The target is an SRPBCC domain-containing protein from Shewanella.

Target sequence: MLRNTHFAAINLAQMSKNKRQTVRRSILLLIILIWPSLAQAGNVPLIKTDTIIIQAKANDLYNTLLSFDRYALWNPWLFEASGDPSLGGNVWAKLWLDGKEMESNHTIITLETNKAFCWRDEMWYSFLAGGERCRYLIQQDDGSTQVSGSFQFKGVISGLSYLLYKAQMQQGMSDELLGLKTYIESNQ

Starting minibinder sequence: MPEFLARLPPEQRRRFLESRERYFRDYAAGRIDPDLPPPSPDPPVYSFFRVLLRRLFGIDVPIRP

Predicted complex (target, then binder):
């Protein structure tokens, strides 16, 4: 009786020890798998579109980009928007992400007339929507404009956000620029 | 139809075209005022955040006048 209880207690201690070691190894493997993503939080690469040529003056494009209430006419990615087109203004939008429509709010951080328009995501949404987004315009001598976009994930888990959403952000920004091109060139 | 629209996921294309059609209807009916934002369709949580910012920090987040 006593030897069986002692032997059973030793076996239970070994089983508990083995379970703890298995949990420790699983936790260590998870840390190793996600550590590179966390360590990249401050150095996440820019997501860039290709540069396209739009047959319109930079001023017309800049004004169209700041006419948020008209986004429904041309923007297949941010298909509804409204807001204040001034520095520090809030811009509300609906966008398509992860096969769903989502809402977002932004604060305008850069307005360079006919050259650049940037905004930052509001921090209270989610880490998935956190970042800084720019559109760049370069007026050409022939009356056309070179247009490009960039986005950079910011925030605590920006490295993971980059791995998961890089392709969707790049595609969405490219679709926006193609929508803008189609709209502007059709109205001339 | 522009080719990029045809390559969009069908639900994304449908949602975009619905928004564009609504804009055209509102424009044709004289309901669009470029000096006013469109009506917010959205949950009180986001509107409450703006109210909270004003109350706690004195920050006004303007909607177009």
């Amino acid at each position: 009786m006593l030897r069986n209880t002692h032997f059973a207690a030793i076996n239970l201690a070994q089983m508990s020890k083995n379970k703890r070691q298995t949990v420790r190894r699983s936790i260590l493997l998870l840390i190793i798998l996600i550590w590179p993503s966390l360590a990249q939080a401050g150095n996440v690469p820019l997501i860039k579109t290709d540069t396209i040529i739009i047959q319109a003056k930079a001023n017309d494009l800049y004004n169209t980009l700041l006419s948020f209430d008209r986004y429904a006419l041309w923007n297949p990615w941010l298909f509804e928007a409204s807001g204040d087109p001034s520095l520090g203004g809030n811009v509300w939008a609906k966008l398509w992400l992860d096969g769903k429509e989502m809402e977002s709010n932004h604060t305008i951080i850069t307005l360079e007339t006919n050259k650049a328009f940037c905004w930052r995501d509001e921090m209270w949404y989610s880490f998935l929507a956190g970042g800084e987004r720019c559109r760049y315009l370069i007026q050409q001598d022939d009356g056309s404009t070179q247009v490009s976009g960039s986005f950079q994930f910011k925030g605590v888990i920006s490295g993971l956000s980059y791995l998961l959403y890089k392709a969707q952000m790049q595609q969405g920004m490219s679709d926006e620029l193609l929508g803008l091109k189609t709209y502007i060139e059709s109205n001339q | 139809m522009p080719e990029f629209l045809a390559r969009l996921p069908p639900e994304q294309r449908r949602r975009f075209l619905e928004s564009r059609e609504r804009y055209f209807r509102d424009y044709a009916a004289g309901r669009i005022d470029p000096d006013l934002p469109p009506p917010s369709p959205d949950p009180p949580v986001y509107s409450f955040f703006r109210v909270l910012l004003r109350r706690l920090f004195g920050i006004d987040v303007p909607i177009r006048p």

All structures and binding effects described here are predicted by computation, and none is an experimental result.

## Trial 1: F16W/Y46F

F16W/Y46F leaves predicted binding essentially unchanged, and the parent sequence is kept. In a shifted pose, W16 of binder helix 2 still packs against target W74, N75, P76 and F79, trading contact with target L73 for hydrogen bonds to the A72 and N75 backbone. This patch seems to accept either aromatic side chain. Binder position 46 has no stable contact before or after.

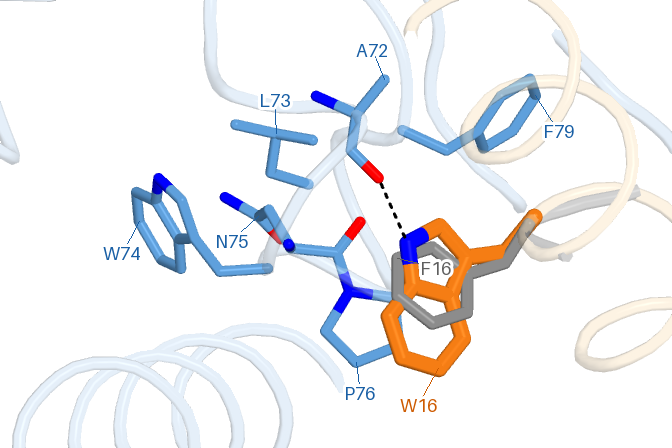
F16W beside target A72, L73, W74, N75, P76 and F79, with the old side chain gray, the new one orange and target residues blue. Only one of the repeated predictions is pictured each time, with dashes for its possible hydrogen bonds; the text follows the consensus of the predictions, so the two can differ.

## Trial 2: R7K/D35F

With R7K/D35F, predicted affinity increases greatly, and this variant becomes the parent sequence. Neither R7 nor K7 engages the target steadily. Loop residue D35 also lacks a partner, whereas F35 rests on target D84 and P85. The pose shifts, and binder Y23 gains a hydrogen bond to target D69. Replacing a carboxylate with a ring beside an acidic residue and a proline plausibly helps, although D35F is not tested alone.

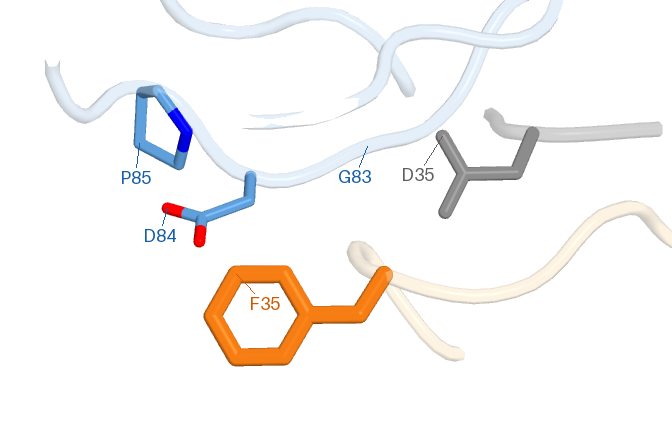
D35F near target G83, D84 and P85, with the old binder superimposed on the new pose.

## Trial 3: R15Y/R55M

Computed binding goes down sharply with R15Y/R55M, which is discarded. Y15 preserves the packing against target F79, W96 and E101 but cannot form arginine's salt bridges to E80 and E101. In helix 3, R55 pairs with target D98, hydrogen-bonds to the L164 backbone and lies against L164 and Y165; M55 holds none of these. The pose moves, probably reflecting the loss of positive charge opposite acidic residues.

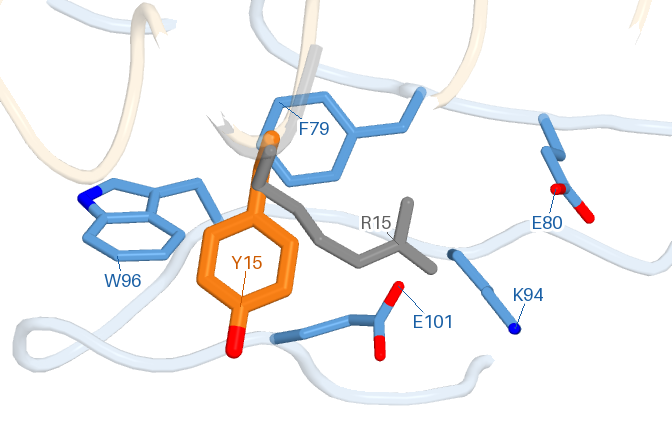
R15Y with target F79, E80, K94, W96 and E101.

## Trial 4: S19R/P43R

Predicted binding is stronger for S19R/P43R, and both mutations are carried forward. In helix 2, R19 replaces serine's hydrogen bond to target E80 with salt bridges to E80 and E101, despite the nearby positive charge of target K94. Loop residue R43 also pairs with E101, where proline has no steady contact. Binder R15 gives up E80, while binder R64 gains a salt bridge to target E103. Better charge matching across these glutamates is a likely explanation.

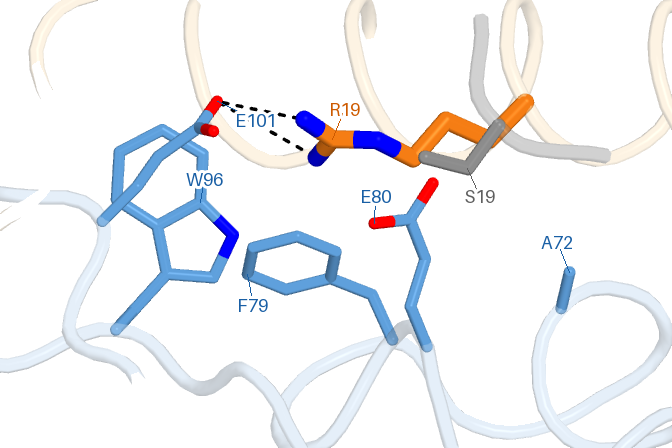
S19R with target A72, F79, E80, W96 and E101.

## Trial 5: F4Y/F24I/V51L

F4Y/F24I/V51L increases predicted affinity and gives the new parent sequence. Y4 in helix 1 retains phenylalanine's contacts with target P76, L178, G179 and T182, and I24 in helix 2 stays on target L73. In helix 3, the longer L51 keeps target L97 and M102 and exchanges D98 and Y165 for K100. Binder V45 also reaches M102. Improved packing there may contribute, but the contacts do not single out one mutation.

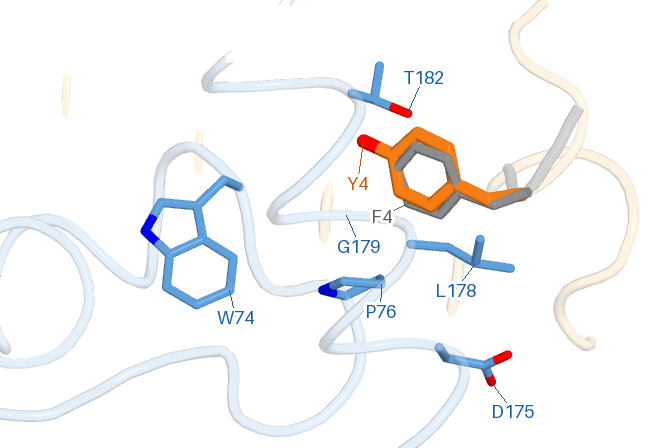
F4Y with target W74, P76, D175, L178, G179 and T182.

## Trial 6: Q12N/P34D/I63A

For Q12N/P34D/I63A, predicted binding is much weaker, so the parent sequence stands. The variant cannot be placed reliably on the target, leaving only the old contacts as a guide. Binder Q12 hydrogen-bonds to the target P76 backbone and lies against W96, binder P34 sits on target D69, and binder I63 touches target E103. Shorter side chains at 12 and 63 may fall short of their partners, and D34 could repel D69.

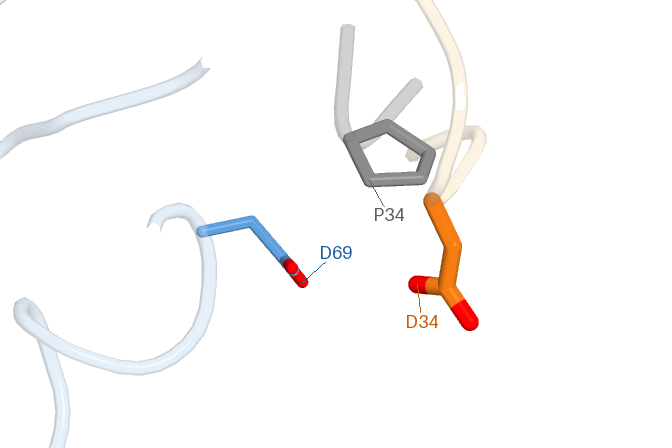
P34D near target D69, with the variant superimposed on the earlier design's pose.

## Trial 7: R15Y/R20D/F49N

R15Y/R20D/F49N causes a large decrease in predicted affinity and is not retained. Its binding geometry is again uncertain. The mutations remove the charge that pairs R15 with target E101, shorten a side chain that covers target A72 and L73, and put a polar amide where F49 meets target W124, Y125 and L128. Any of these could be costly.

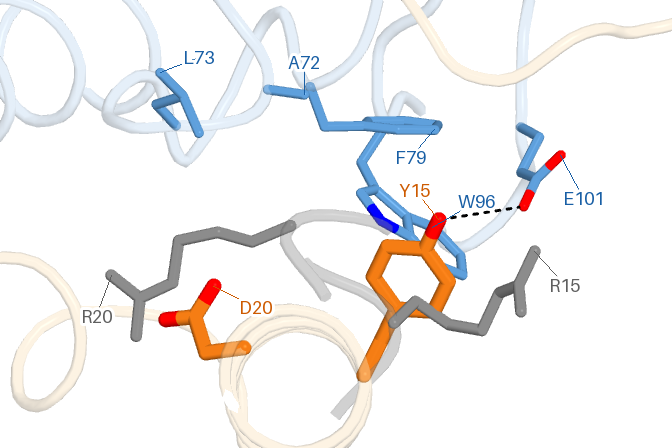
R15Y/R20D with target A72, L73, F79, W96 and E101.

## Trial 8: Y46V/L56I

Computed binding goes down steeply for Y46V/L56I, and the parent sequence is kept. Loop residue Y46 now packs against target K100 and forms backbone hydrogen bonds with E101 and E103; V46 loses the bond to E103. In helix 3, I56 only grazes target L160 and L164, which leucine packs against. Binder I63 and R64 also leave E103. These β-branched replacements may fit poorly despite being hydrophobic.

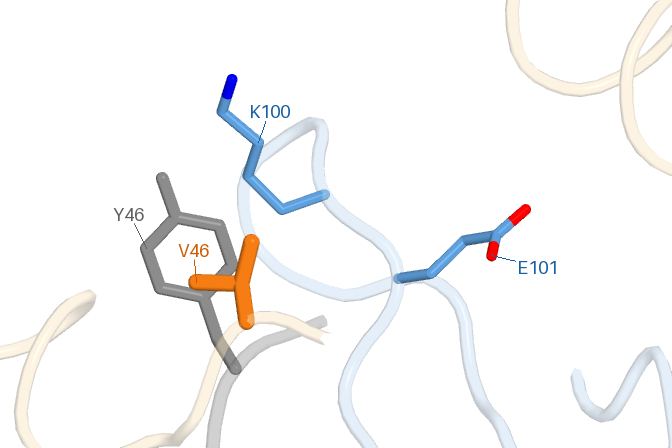
Y46V with target K100 and E101.

## Trial 9: F16E/P37D

Predicted binding is far weaker with F16E/P37D, which is set aside. F16 covers target L73 through P76 and loop residue P37 rests on target W92, but neither acidic replacement finds a stable partner. The binder shifts, and its Y4 loses target P76, L178 and G179. Carboxylates are costly to bury and probably suit these largely nonpolar surfaces poorly.

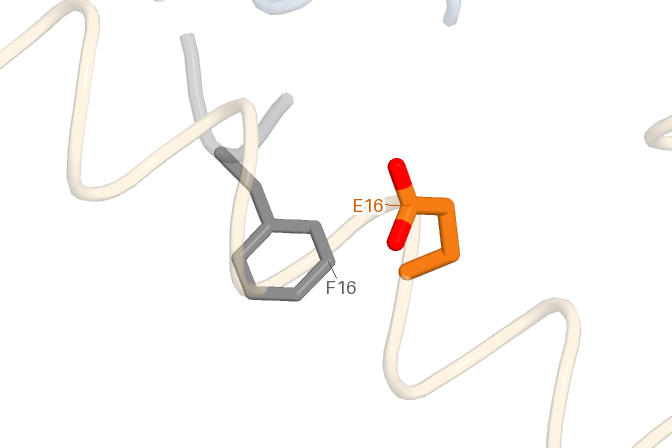
F16E, with the old binder superimposed on the new pose and no target residue near enough to be drawn.

## Trial 10: V45F/L52W/L56Y

With V45F/L52W/L56Y, predicted affinity decreases markedly, and the mutations are dropped. In the parent sequence, V45 packs against target K94, M102 and E103, L52 lightly touches target A129, I157, L164 and Y165, and L56 meets target L160 and L164. None of the aromatic replacements holds a steady contact. The pose changes and binder Y46 loses its backbone bond to target E101, suggesting too little room for the added bulk.

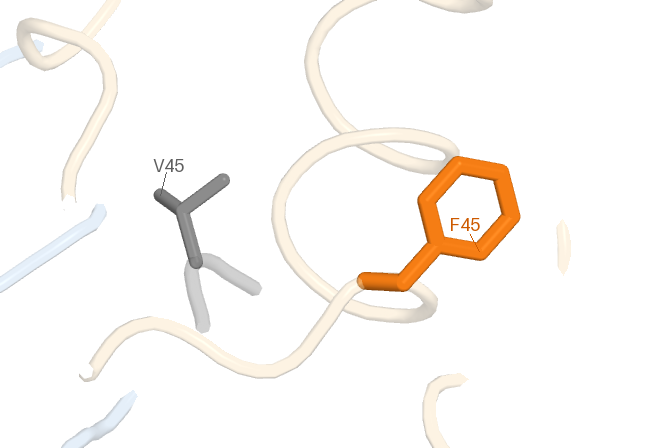
V45F, with the old binder superimposed on the new pose and no target residue within drawing range.

## Trial 11: P38W/Y46D

P38W/Y46D makes predicted binding much weaker and is not adopted. Loop residue W38 keeps proline's contact with target W92 and adds S82, G83 and N90. D46 moves from target K100 to M102 and keeps its backbone bond to E103, but not to E101. Binder Y23 also loses its hydrogen bond to target D69. An aspartate among these glutamates may be unfavorable, and the wider reach of W38 brings no net benefit in this pair.

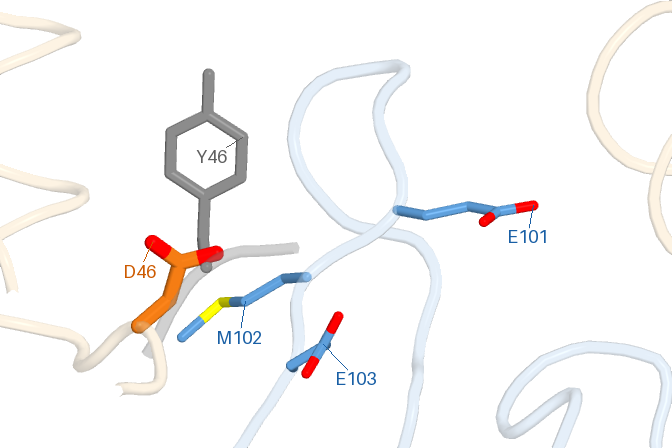
Y46D with target E101, M102 and E103, the old binder superimposed on the new pose.

## Trial 12: P37G/R64L

Computed binding goes down with P37G/R64L, leaving the parent sequence in place. G37 loses target W92 and only brushes D69 and S82. Near the binder's C terminus, L64 gives up the salt bridge to target E103 for marginal contact with W124. Binder R19 also parts from target E80. Lost charge pairing and a more flexible loop could both contribute.

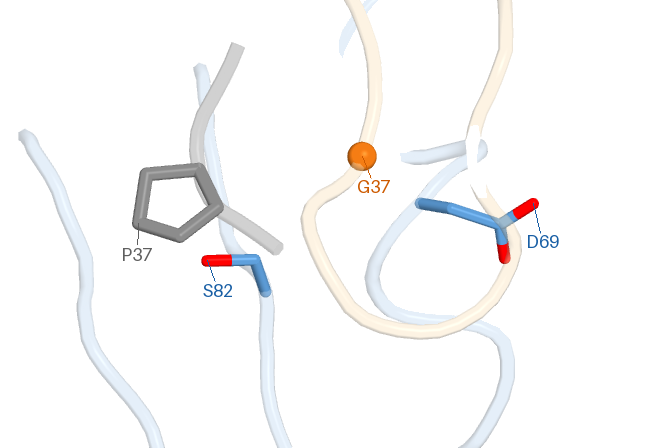
P37G with target D69 and S82, the old binder superimposed on the new pose.

## Trial 13: S47G/R55H

Predicted affinity decreases substantially for S47G/R55H, which is discarded. Loop position 47 exchanges packing on target Y125 for a backbone bond to E103, while binder Y46 loses target K100 and its bond to E101. H55 hydrogen-bonds to target D98 but loses the salt bridge and the contacts with L164. Like methionine, histidine may lack the charge and reach needed to span both partners.

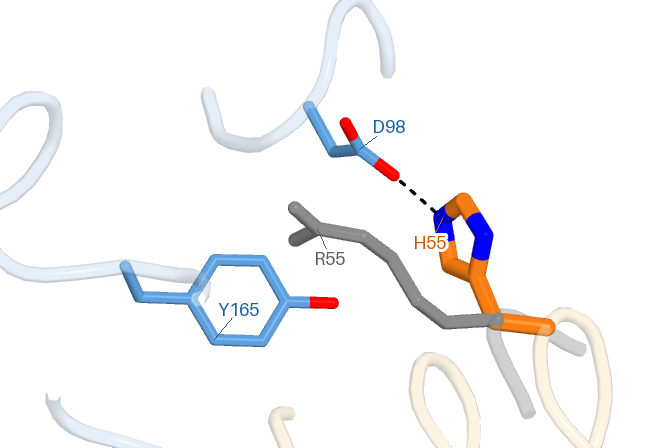
R55H with target D98 and Y165, the old binder superimposed on the new pose.

## Trial 14: Q12F/R19I/L51E

For Q12F/R19I/L51E, computed binding goes down by a wide margin, and the parent sequence remains. F12 packs against target P76, F79 and W96 but cannot hydrogen-bond to the P76 backbone. I19 still touches target F79 and E80, without the salt bridge. E51 keeps target M102 but loses L97 and K100, and the pose shifts. Removing polar partners while charging a nonpolar contact probably accounts for the decline.

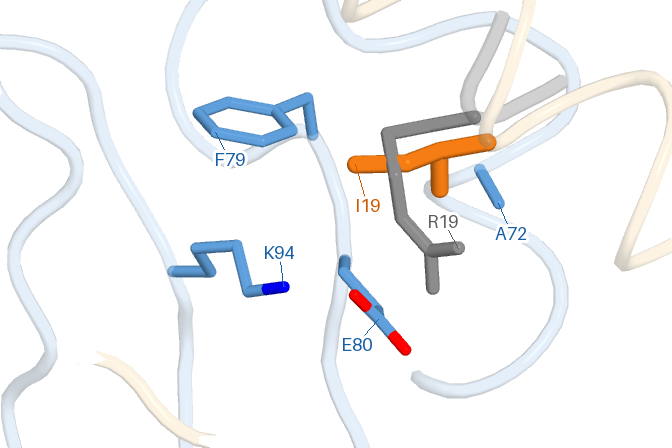
R19I with target A72, F79, E80 and K94.

## Trial 15: F48Y/F49M

Predicted affinity is about the same with F48Y/F49M, so neither mutation is carried forward. In helix 3, Y48 stays among target L97, M102, Y125, A129 and Y165, losing F153 but hydrogen-bonding to S161. M49 retains target Y125 and L128 while losing W124. This hydrophobic region appears to tolerate replacements of similar size and character.

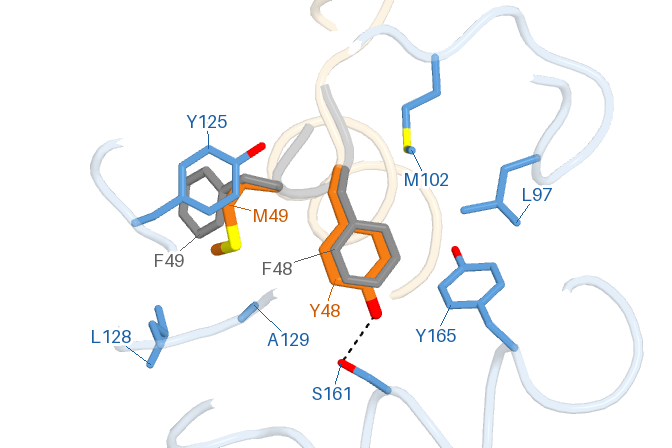
F48Y/F49M with target L97, M102, Y125, L128, A129, S161 and Y165.

## Trial 16: Q12E/V45G

Q12E/V45G gives weaker predicted binding and is not kept. E12 remains against target W96 but lacks the amide that donates a hydrogen bond to the P76 backbone. G45 makes a backbone hydrogen bond to target E103 but loses valine's packing on K94, M102 and E103, and binder I63 and R64 disengage from E103. Together with V45F, this suggests that position 45 suits a compact aliphatic side chain.

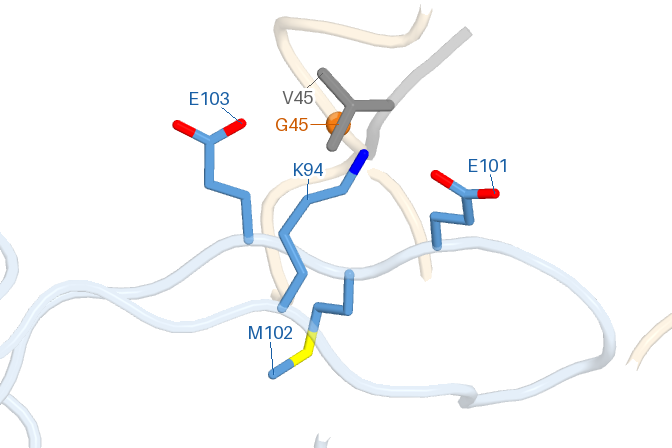
V45G with target K94, E101, M102 and E103.

## Trial 17: L51V/R64N

With L51V/R64N, predicted affinity decreases, and the parent sequence is retained. The restored V51 contacts target D98, M102 and Y165 but not L97 or K100. Binder V45 loses target M102, and binder F48 loses target F153. N64 has no stable partner in place of target E103. Looser packing and the missing salt bridge are both plausible causes.

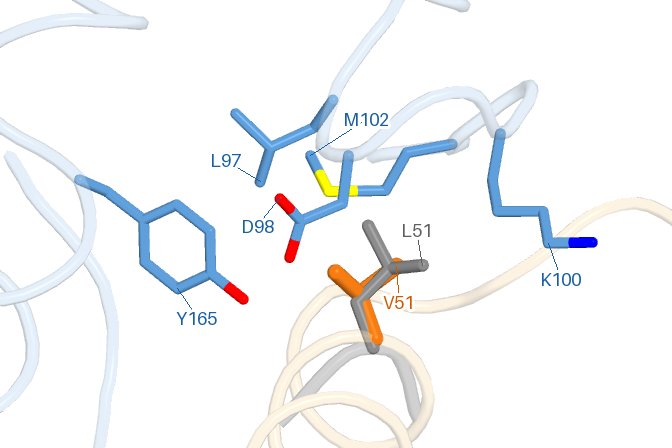
L51V with target L97, D98, K100, M102 and Y165.

## Final design and target preferences

The best design comes from trial 5 and carries F4Y/R7K/S19R/F24I/D35F/P43R/V51L. Its predicted binding is much stronger than that of the starting minibinder, and its interface is modelled with confidence.

Final sequence: MPEYLAKLPPEQRRRFLERRERYIRDYAAGRIDPFLPPPSPDRPVYSFFRLLLRRLFGIDVPIRP

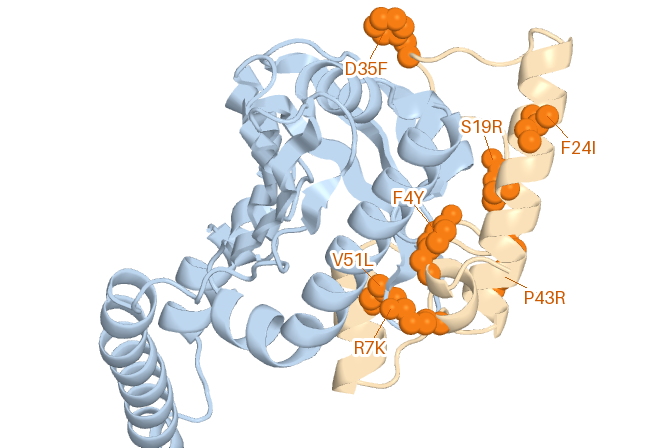
The final complex, with the target pale blue, the binder pale orange and side chains that differ from the start as orange spheres.

Every trial combines mutations, so preferences at single positions are inferences. The predictions favor binder arginines facing the target's acidic residues: R15 and R43 at E101, R19 at E80, R55 at D98 and R64 at E103. They also favor hydrogen bonds from binder Q12 to the target P76 backbone and from binder Y23 to target D69.

The favored packing comes from aromatic residues at binder positions 4 and 16 around target P76, F35 against target P85, and P37 against target W92. Binder V45 and Y46 hold the loop along target K100 to E103 through side-chain packing and backbone hydrogen bonds. Helix 3 supplies an aromatic residue at 48, phenylalanine or methionine at 49, and leucines at 51 and 56 for the hydrophobic surface formed by target L97, M102, Y125, L128, L160 and L164.

The predictions argue against removing the arginine charges, placing acidic residues at binder positions 16, 34, 37, 46 or 51, introducing glycine at 37, 45 or 47, and crowding positions 45, 52 and 56 with aromatic side chains.